Q: What surface does this 93-residue minibinder cover on its target, a DUF4258 domain-containing protein?

Target sequence: MNNPHRLTKADLDTVRISRHAREVMARRAIAEVDVARTLVNGSSHPHKGLRRYILGDLCVVFAPDDRVVVTVLLFTEERWTDEDARRR

Starting binder: NLSPKELLIEVLKKYKKGSESALERFYKRAAKKYGLPKEIPDEIKNSEAYKEFVEGNKEVEKKYKESKGKSFTLSDMLEAQDKIVDKLIKELE

Backbone model:
């Protein structure tokens, strides 16, 4: 059963990446394609009015109302999982 | 028991990461979980199939940047990289 918050490839055409997110991506050597892949194939989790899309060690913080990537996070912990990303 | 090649195939199928840096990060994470060496084996990295994967991804990213996302969109880039990833998977299998 599909996650109702999952973005399709076509949805990517309406997504913007904020200037801040691009600066973080440049500093962390995170490619735009990896952000896009995370939005389409990552697990989706609500967080304080935003959504976190997580695939592997990459977390993309997305504002669904504005359709904007607000920032990106790299998790350096070896134990990162979807459960670790969610509140209890 | 998974071999390094079989593990790389699983990583490619599960994550479909198109950049080499992302693939290497995810392979290292998976390899550690299975008690395998952290690096993709040199015999794979030196193969023509892997070199084509690396060069193909660089060309796709260049095309996206040169079009500024207009004539070659983020969606187009992701589709092109799906094909590059699928080709590598088939050549490894």
């Amino acid at each position: 059963m599909n996650n109702p918050h999952r973005l399709t490839k076509a949805d990517l055409d309406t997504v913007r990446i904020s200037r801040h997110a691009r600066e973080v991506m440049a500093r962390r050597a995170i490619a735009e394609v990896d952000v896009a892949r995370t939005l389409v194939n990552g697990s989706s989790h609500p967080h304080k009015g935003l959504r976190r899309y997580i695939l592997g060690d990459l977390c993309v913080v997305f504002a669904p109302d504005d359709r904007v990537v607000v920032t990106v996070l790299l998790f350096t912990e070896e134990r990162w999982t979807d459960e670790d990303a969610r509140r209890r | 028991n998974l071999s390094p090649k079989e593990l790389l195939i699983e990583v490619l199928k599960k994550y479909k990461k198109g950049s080499e840096s992302a693939l290497e990060r995810f392979y290292k994470r998976a390899a550690k979980k299975y008690g395998l060496p952290k690096e993709i084996p040199d015999e794979i990295k030196n193969s023509e199939a892997y070199k084509e994967f690396v060069e193909g991804n660089k060309e796709v990213e260049k095309k996206y940047k040169e079009s500024k996302g207009k004539s070659f969109t983020l969606s187009d880039m992701l589709e092109a990289q799906d094909k590059i990833v699928d080709k590598l998977i088939k050549e490894l299998e």

A: It covers a helical face where the target's Leu12, Val33, Ala36 and Val40 lie among the charged Lys9, Asp13, Asp34 and Arg37, plus a neighbouring stretch from Leu55 to Asp57. All structures and binding effects here, however plausible, are computed rather than measured.

Q: With the starting design as the baseline, what does Phe26→Tyr do?

A: Phe26, in binder helix 2, rests against the target's Gly56 and Asp57. The substitution is predicted to be neutral. Tyrosine keeps that packing and adds hydrogen bonds to target Leu55 and Asp57, which may only repay the cost of taking its hydroxyl out of water.

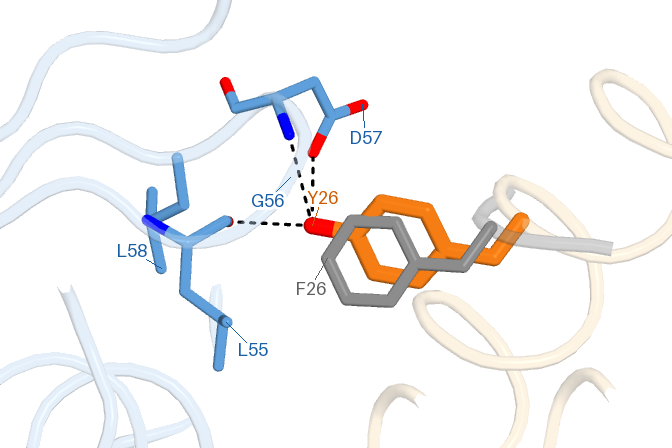
Phe26→Tyr, with the old side chain gray, the new one orange and target Leu55 to Leu58 blue. Only one of the repeated predictions is pictured each time, with dashes for its possible hydrogen bonds; the description keeps to bonds found in a majority of the models.

Q: What about Arg25→Lys next door?

A: Arg25 lies against target Asp57 and forms a salt bridge with it. Predicted binding is weaker with lysine. The variant cannot be placed reliably, but since the charge is unchanged, arginine's reach or its broad guanidinium group probably matters.

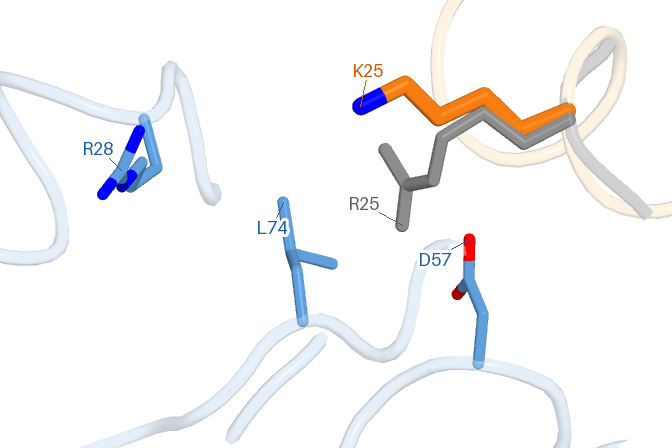
Arg25→Lys, laid onto the baseline's pose, with target Arg28, Asp57 and Leu74.

Q: And Ala22→Tyr, in the same helix?

A: Ala22 only grazes target Asp34. This variant ranks about the same, so alanine stays. The ring meets target Asp34 and Leu58 and hydrogen-bonds to the Leu55 backbone, showing that extra contacts need not bring a predicted gain.

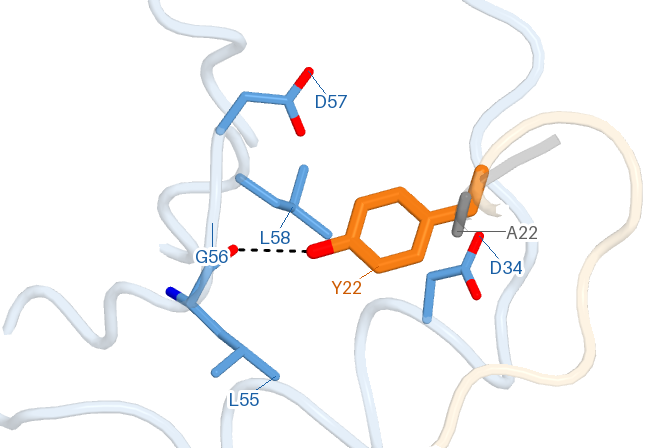
Ala22→Tyr with target Asp34 and Leu55 to Leu58.

Q: How does Arg29→Gly fare?

A: Arg29, also in helix 2, donates a hydrogen bond to the backbone of target Gly56. Predicted affinity is essentially unchanged, and the baseline stands. Glycine makes no lasting contact, while binder Tyr15 picks up target Trp80. The lost bond seems either dispensable or compensated.

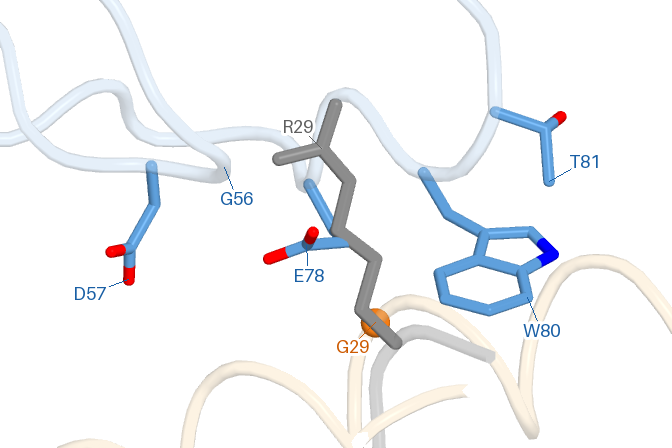
Arg29→Gly with target Gly56, Asp57, Glu78 and Trp80.

Q: What happens with Asp82→Trp in binder helix 5?

A: Asp82 forms salt bridges with the target's Lys9 and Arg37. The variant ranks worse. No dependable bound arrangement emerges, plausibly because a bulky neutral ring cannot replace a carboxylate between positive charges.

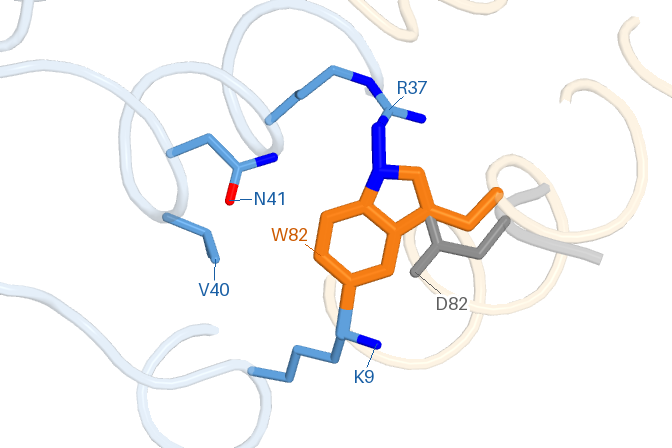
Asp82→Trp with target Lys9, Arg37, Val40 and Asn41.

Q: And Lys16→Arg, in the loop after binder helix 1?

A: Lys16 leans on target Arg37 and bonds to it through the backbone. Predicted binding is stronger, making this the new baseline. Arg16 still lies against Arg37, despite their like charges, and binder Lys17 gains a salt bridge to target Asp34 as binder Ser19 loses its hydrogen bond there. The benefit may come from the loop resettling, though the contacts leave that unclear.

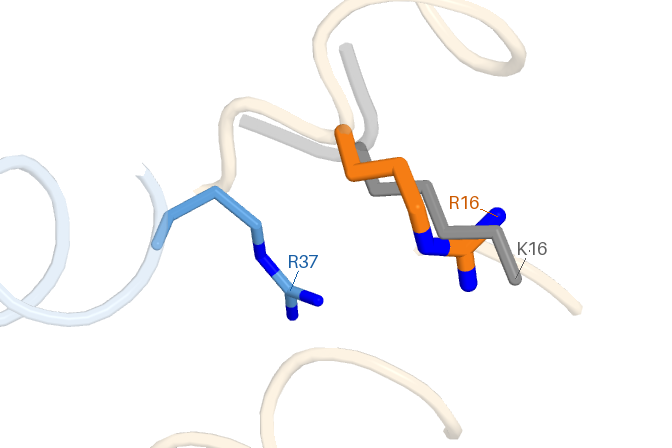
Lys16→Arg beside target Arg37.

Q: What does Ser21→Asn do on that baseline?

A: Ser21, in helix 2, has no consistent contact with the target. Asparagine is superior by the score and is carried forward. It only brushes target Ala29, but binder Ser19 now hydrogen-bonds to target Asp34, replacing the Lys17 salt bridge, and binder Arg25 settles against target Asp57. The effect may therefore be indirect.

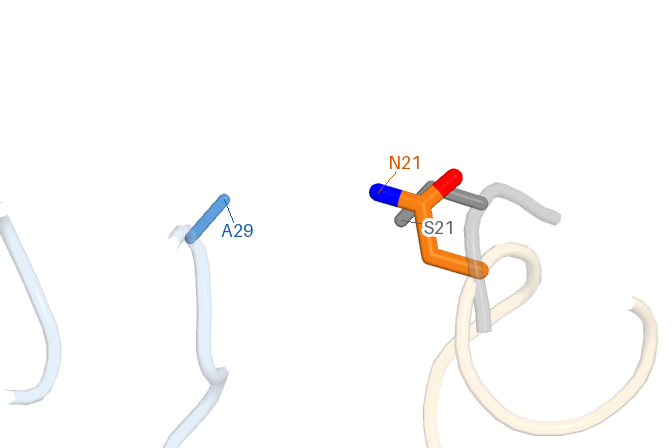
Ser21→Asn beside target Ala29.

Q: How does Asp82→Trp behave with Arg16 and Asn21 in the binder?

A: It again removes the aspartate that pairs with target Lys9 and Arg37. Here predicted affinity is far lower. The complex is once more uncertain, consistent with those salt bridges anchoring helix 5.

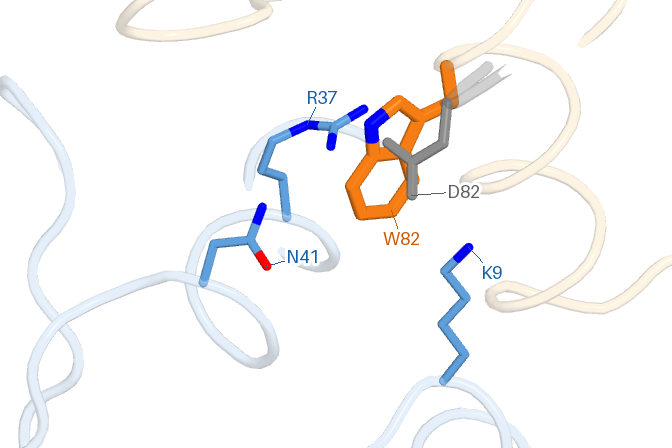
Asp82→Trp with target Lys9, Arg37 and Asn41.

Q: What about Leu78→Trp, a turn away?

A: Leu78 nestles among the target's Lys9, Ala36, Arg37 and Val40. Tryptophan is predicted to be strongly deleterious. There is no trustworthy model of its contacts, but a space that fits leucine is probably too tight for an indole.

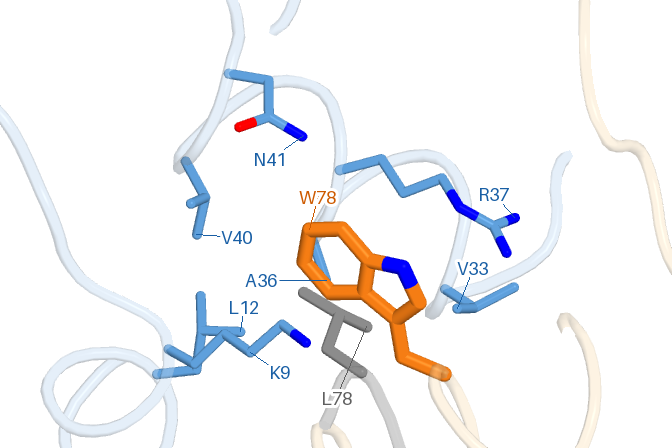
Leu78→Trp with target Lys9, Leu12, Ala36, Arg37 and Val40.

Q: And Leu74→Met, also in binder helix 5?

A: This leucine touches target Ala36. The variant ranks better and becomes the baseline. Methionine keeps that contact and also reaches target Leu12, suggesting that a longer, flexible, nonpolar chain fills this hydrophobic patch more fully.

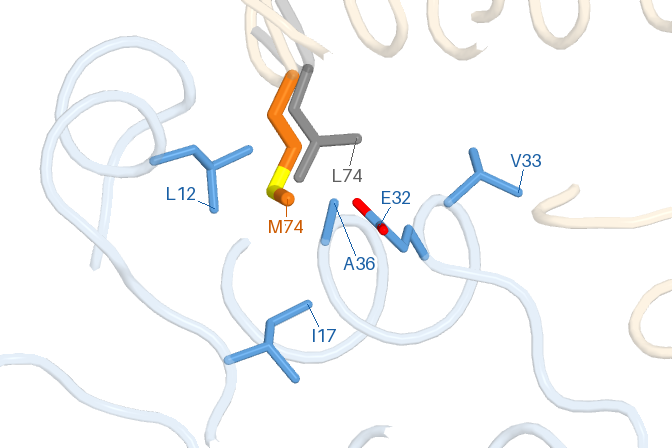
Leu74→Met with target Leu12, Ile17, Glu32 and Ala36.

Q: What follows from Met74→Lys?

A: Met74 spans target Leu12 and Ala36. With lysine, predicted binding is far weaker. It contacts target Leu12 and Ile17 and bonds to the Val15 backbone but leaves Ala36, while contacts shift elsewhere too. A backbone hydrogen bond likely cannot pay for placing a charge in such nonpolar surroundings.

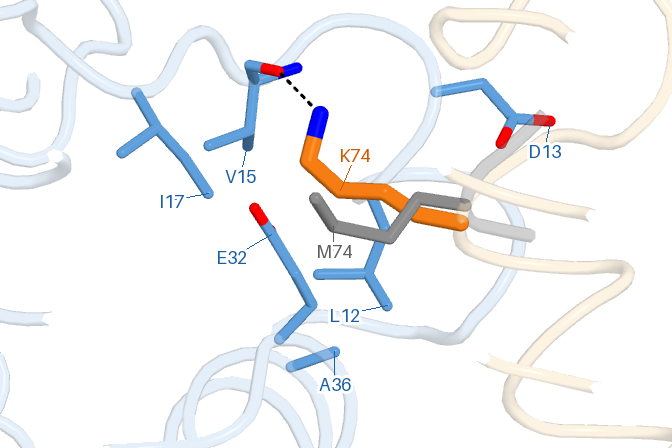
Met74→Lys with target Leu12, Val15, Ile17 and Ala36.

Q: How does Asn21→Ala compare with the baseline?

A: Asn21 makes only glancing contact with target Ala29. Alanine is far inferior by the score, although it skims the same residue. Binder Ser19 loses its backbone bond to target Asp34 and binder Phe26 leaves target Leu55, while binder Arg29 and Ser75 gain polar contacts. These exchanges do not explain so large a drop.

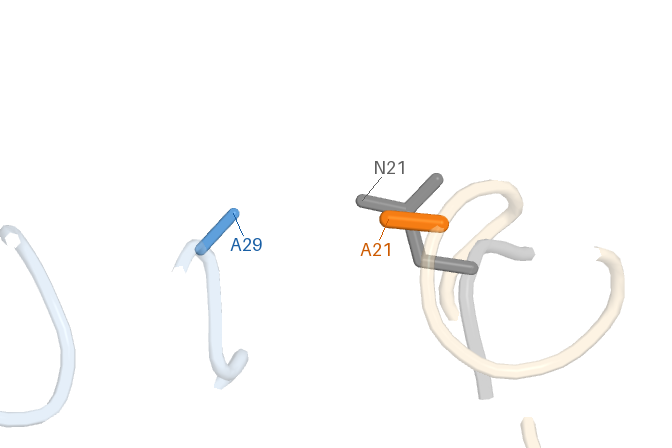
Asn21→Ala beside target Ala29.

Q: And Phe26→Leu?

A: In this baseline Phe26 sits on target Leu55 and Gly56. Predicted affinity holds about level, so phenylalanine remains. Leucine covers target Gly56 and Asp57, binder Lys17 gains contacts, and binder Tyr64 loses a hydrogen bond to target Glu32. An aromatic ring appears optional here.

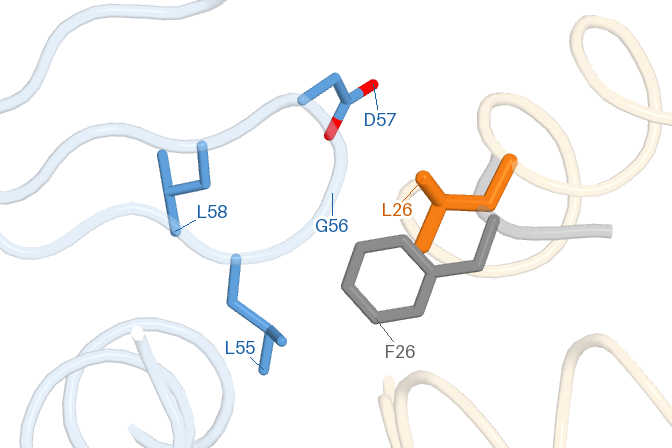
Phe26→Leu with target Leu55 to Leu58.

Q: What does Met74→Tyr do?

A: It replaces the methionine lying against target Leu12 and Ala36, and the variant ranks far worse. Tyrosine keeps both contacts and adds target Ile17 and Glu32, with a hydrogen bond to the latter's backbone. Binder Gly18 and Glu61 gain contacts, but binder Ser19, Phe26 and Tyr64 lose some, so the rigid ring may force a less favorable seating.

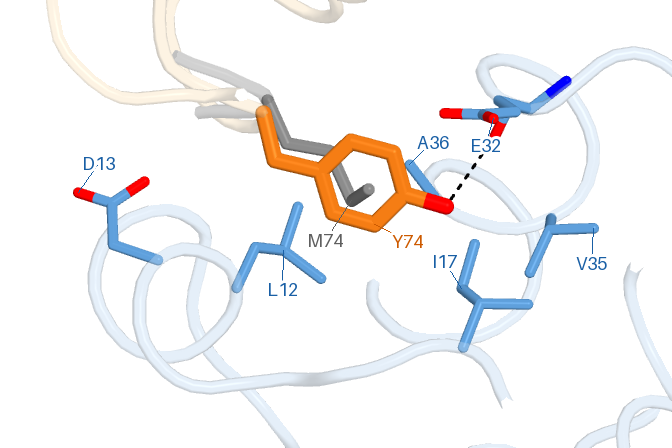
Met74→Tyr with target Leu12, Ile17, Glu32 and Ala36.

Q: What about Lys17→Pro in the binder's loop?

A: Lys17 now scarcely reaches target Arg37. Proline is predicted to be beneficial and joins the baseline. It makes little contact itself, but binder Gly18 takes over from Ser19 in forming a backbone bond to target Asp34, which binder Ala22 also meets. Binder Asn21 bonds to the backbone of target Ala29, while binder Phe26 leaves target Leu55. Proline restricts the backbone and may hold the loop in a suitable shape.

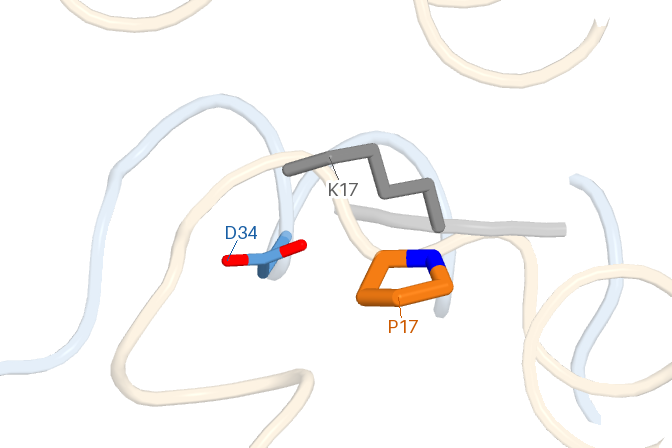
Lys17→Pro beside target Asp34.

Q: And Tyr34→Ser in binder helix 2?

A: Tyr34 has no persistent partner on the target. Predicted binding is about the same, so tyrosine is kept. Serine finds no partner either, as expected of a position outside the interface.

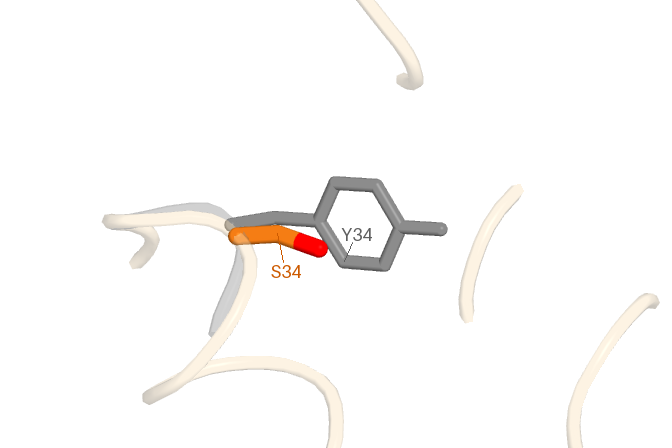
Tyr34→Ser, with no target residue near enough to draw.

Q: Which design is best overall?

A: The one carrying Lys16→Arg, Lys17→Pro, Ser21→Asn and Leu74→Met. It ranks far better than the start, and its interface is predicted with confidence.

Its sequence: NLSPKELLIEVLKKYRPGSENALERFYKRAAKKYGLPKEIPDEIKNSEAYKEFVEGNKEVEKKYKESKGKSFTMSDMLEAQDKIVDKLIKELE

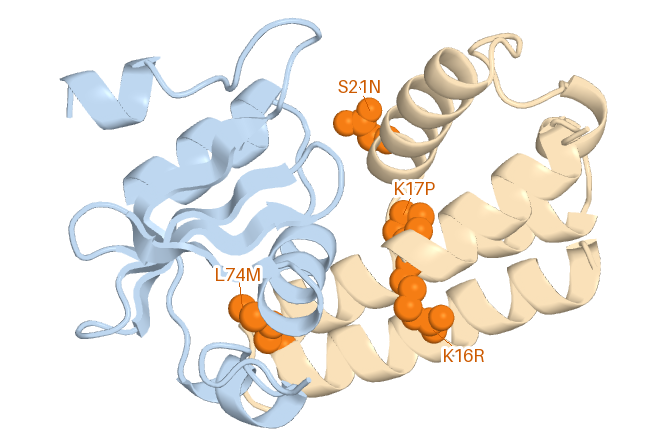
The final complex, with the target pale blue, the binder pale orange and the side chains that differ from the start as orange spheres.

Q: So what does this target want from a binder?

A: The predictions favor a helix that lays moderately sized nonpolar side chains across target Leu12, Ala36 and Val40, with methionine at binder position 74 and leucine at 78. They also favor matched charges: binder Asp82 facing target Lys9 and Arg37, and binder Arg25 facing target Asp57. Near target Ala29, Asp34 and Arg37, they prefer Arg16, Pro17 and Asn21 in the binder, perhaps more for the loop's shape than for direct contact.

Binder positions 22, 26, 29 and 34 tolerate the substitutions tried, without predicted gain. The predictions argue against tryptophan at 78 or 82, lysine or tyrosine at 74, lysine at 25 and alanine at 21.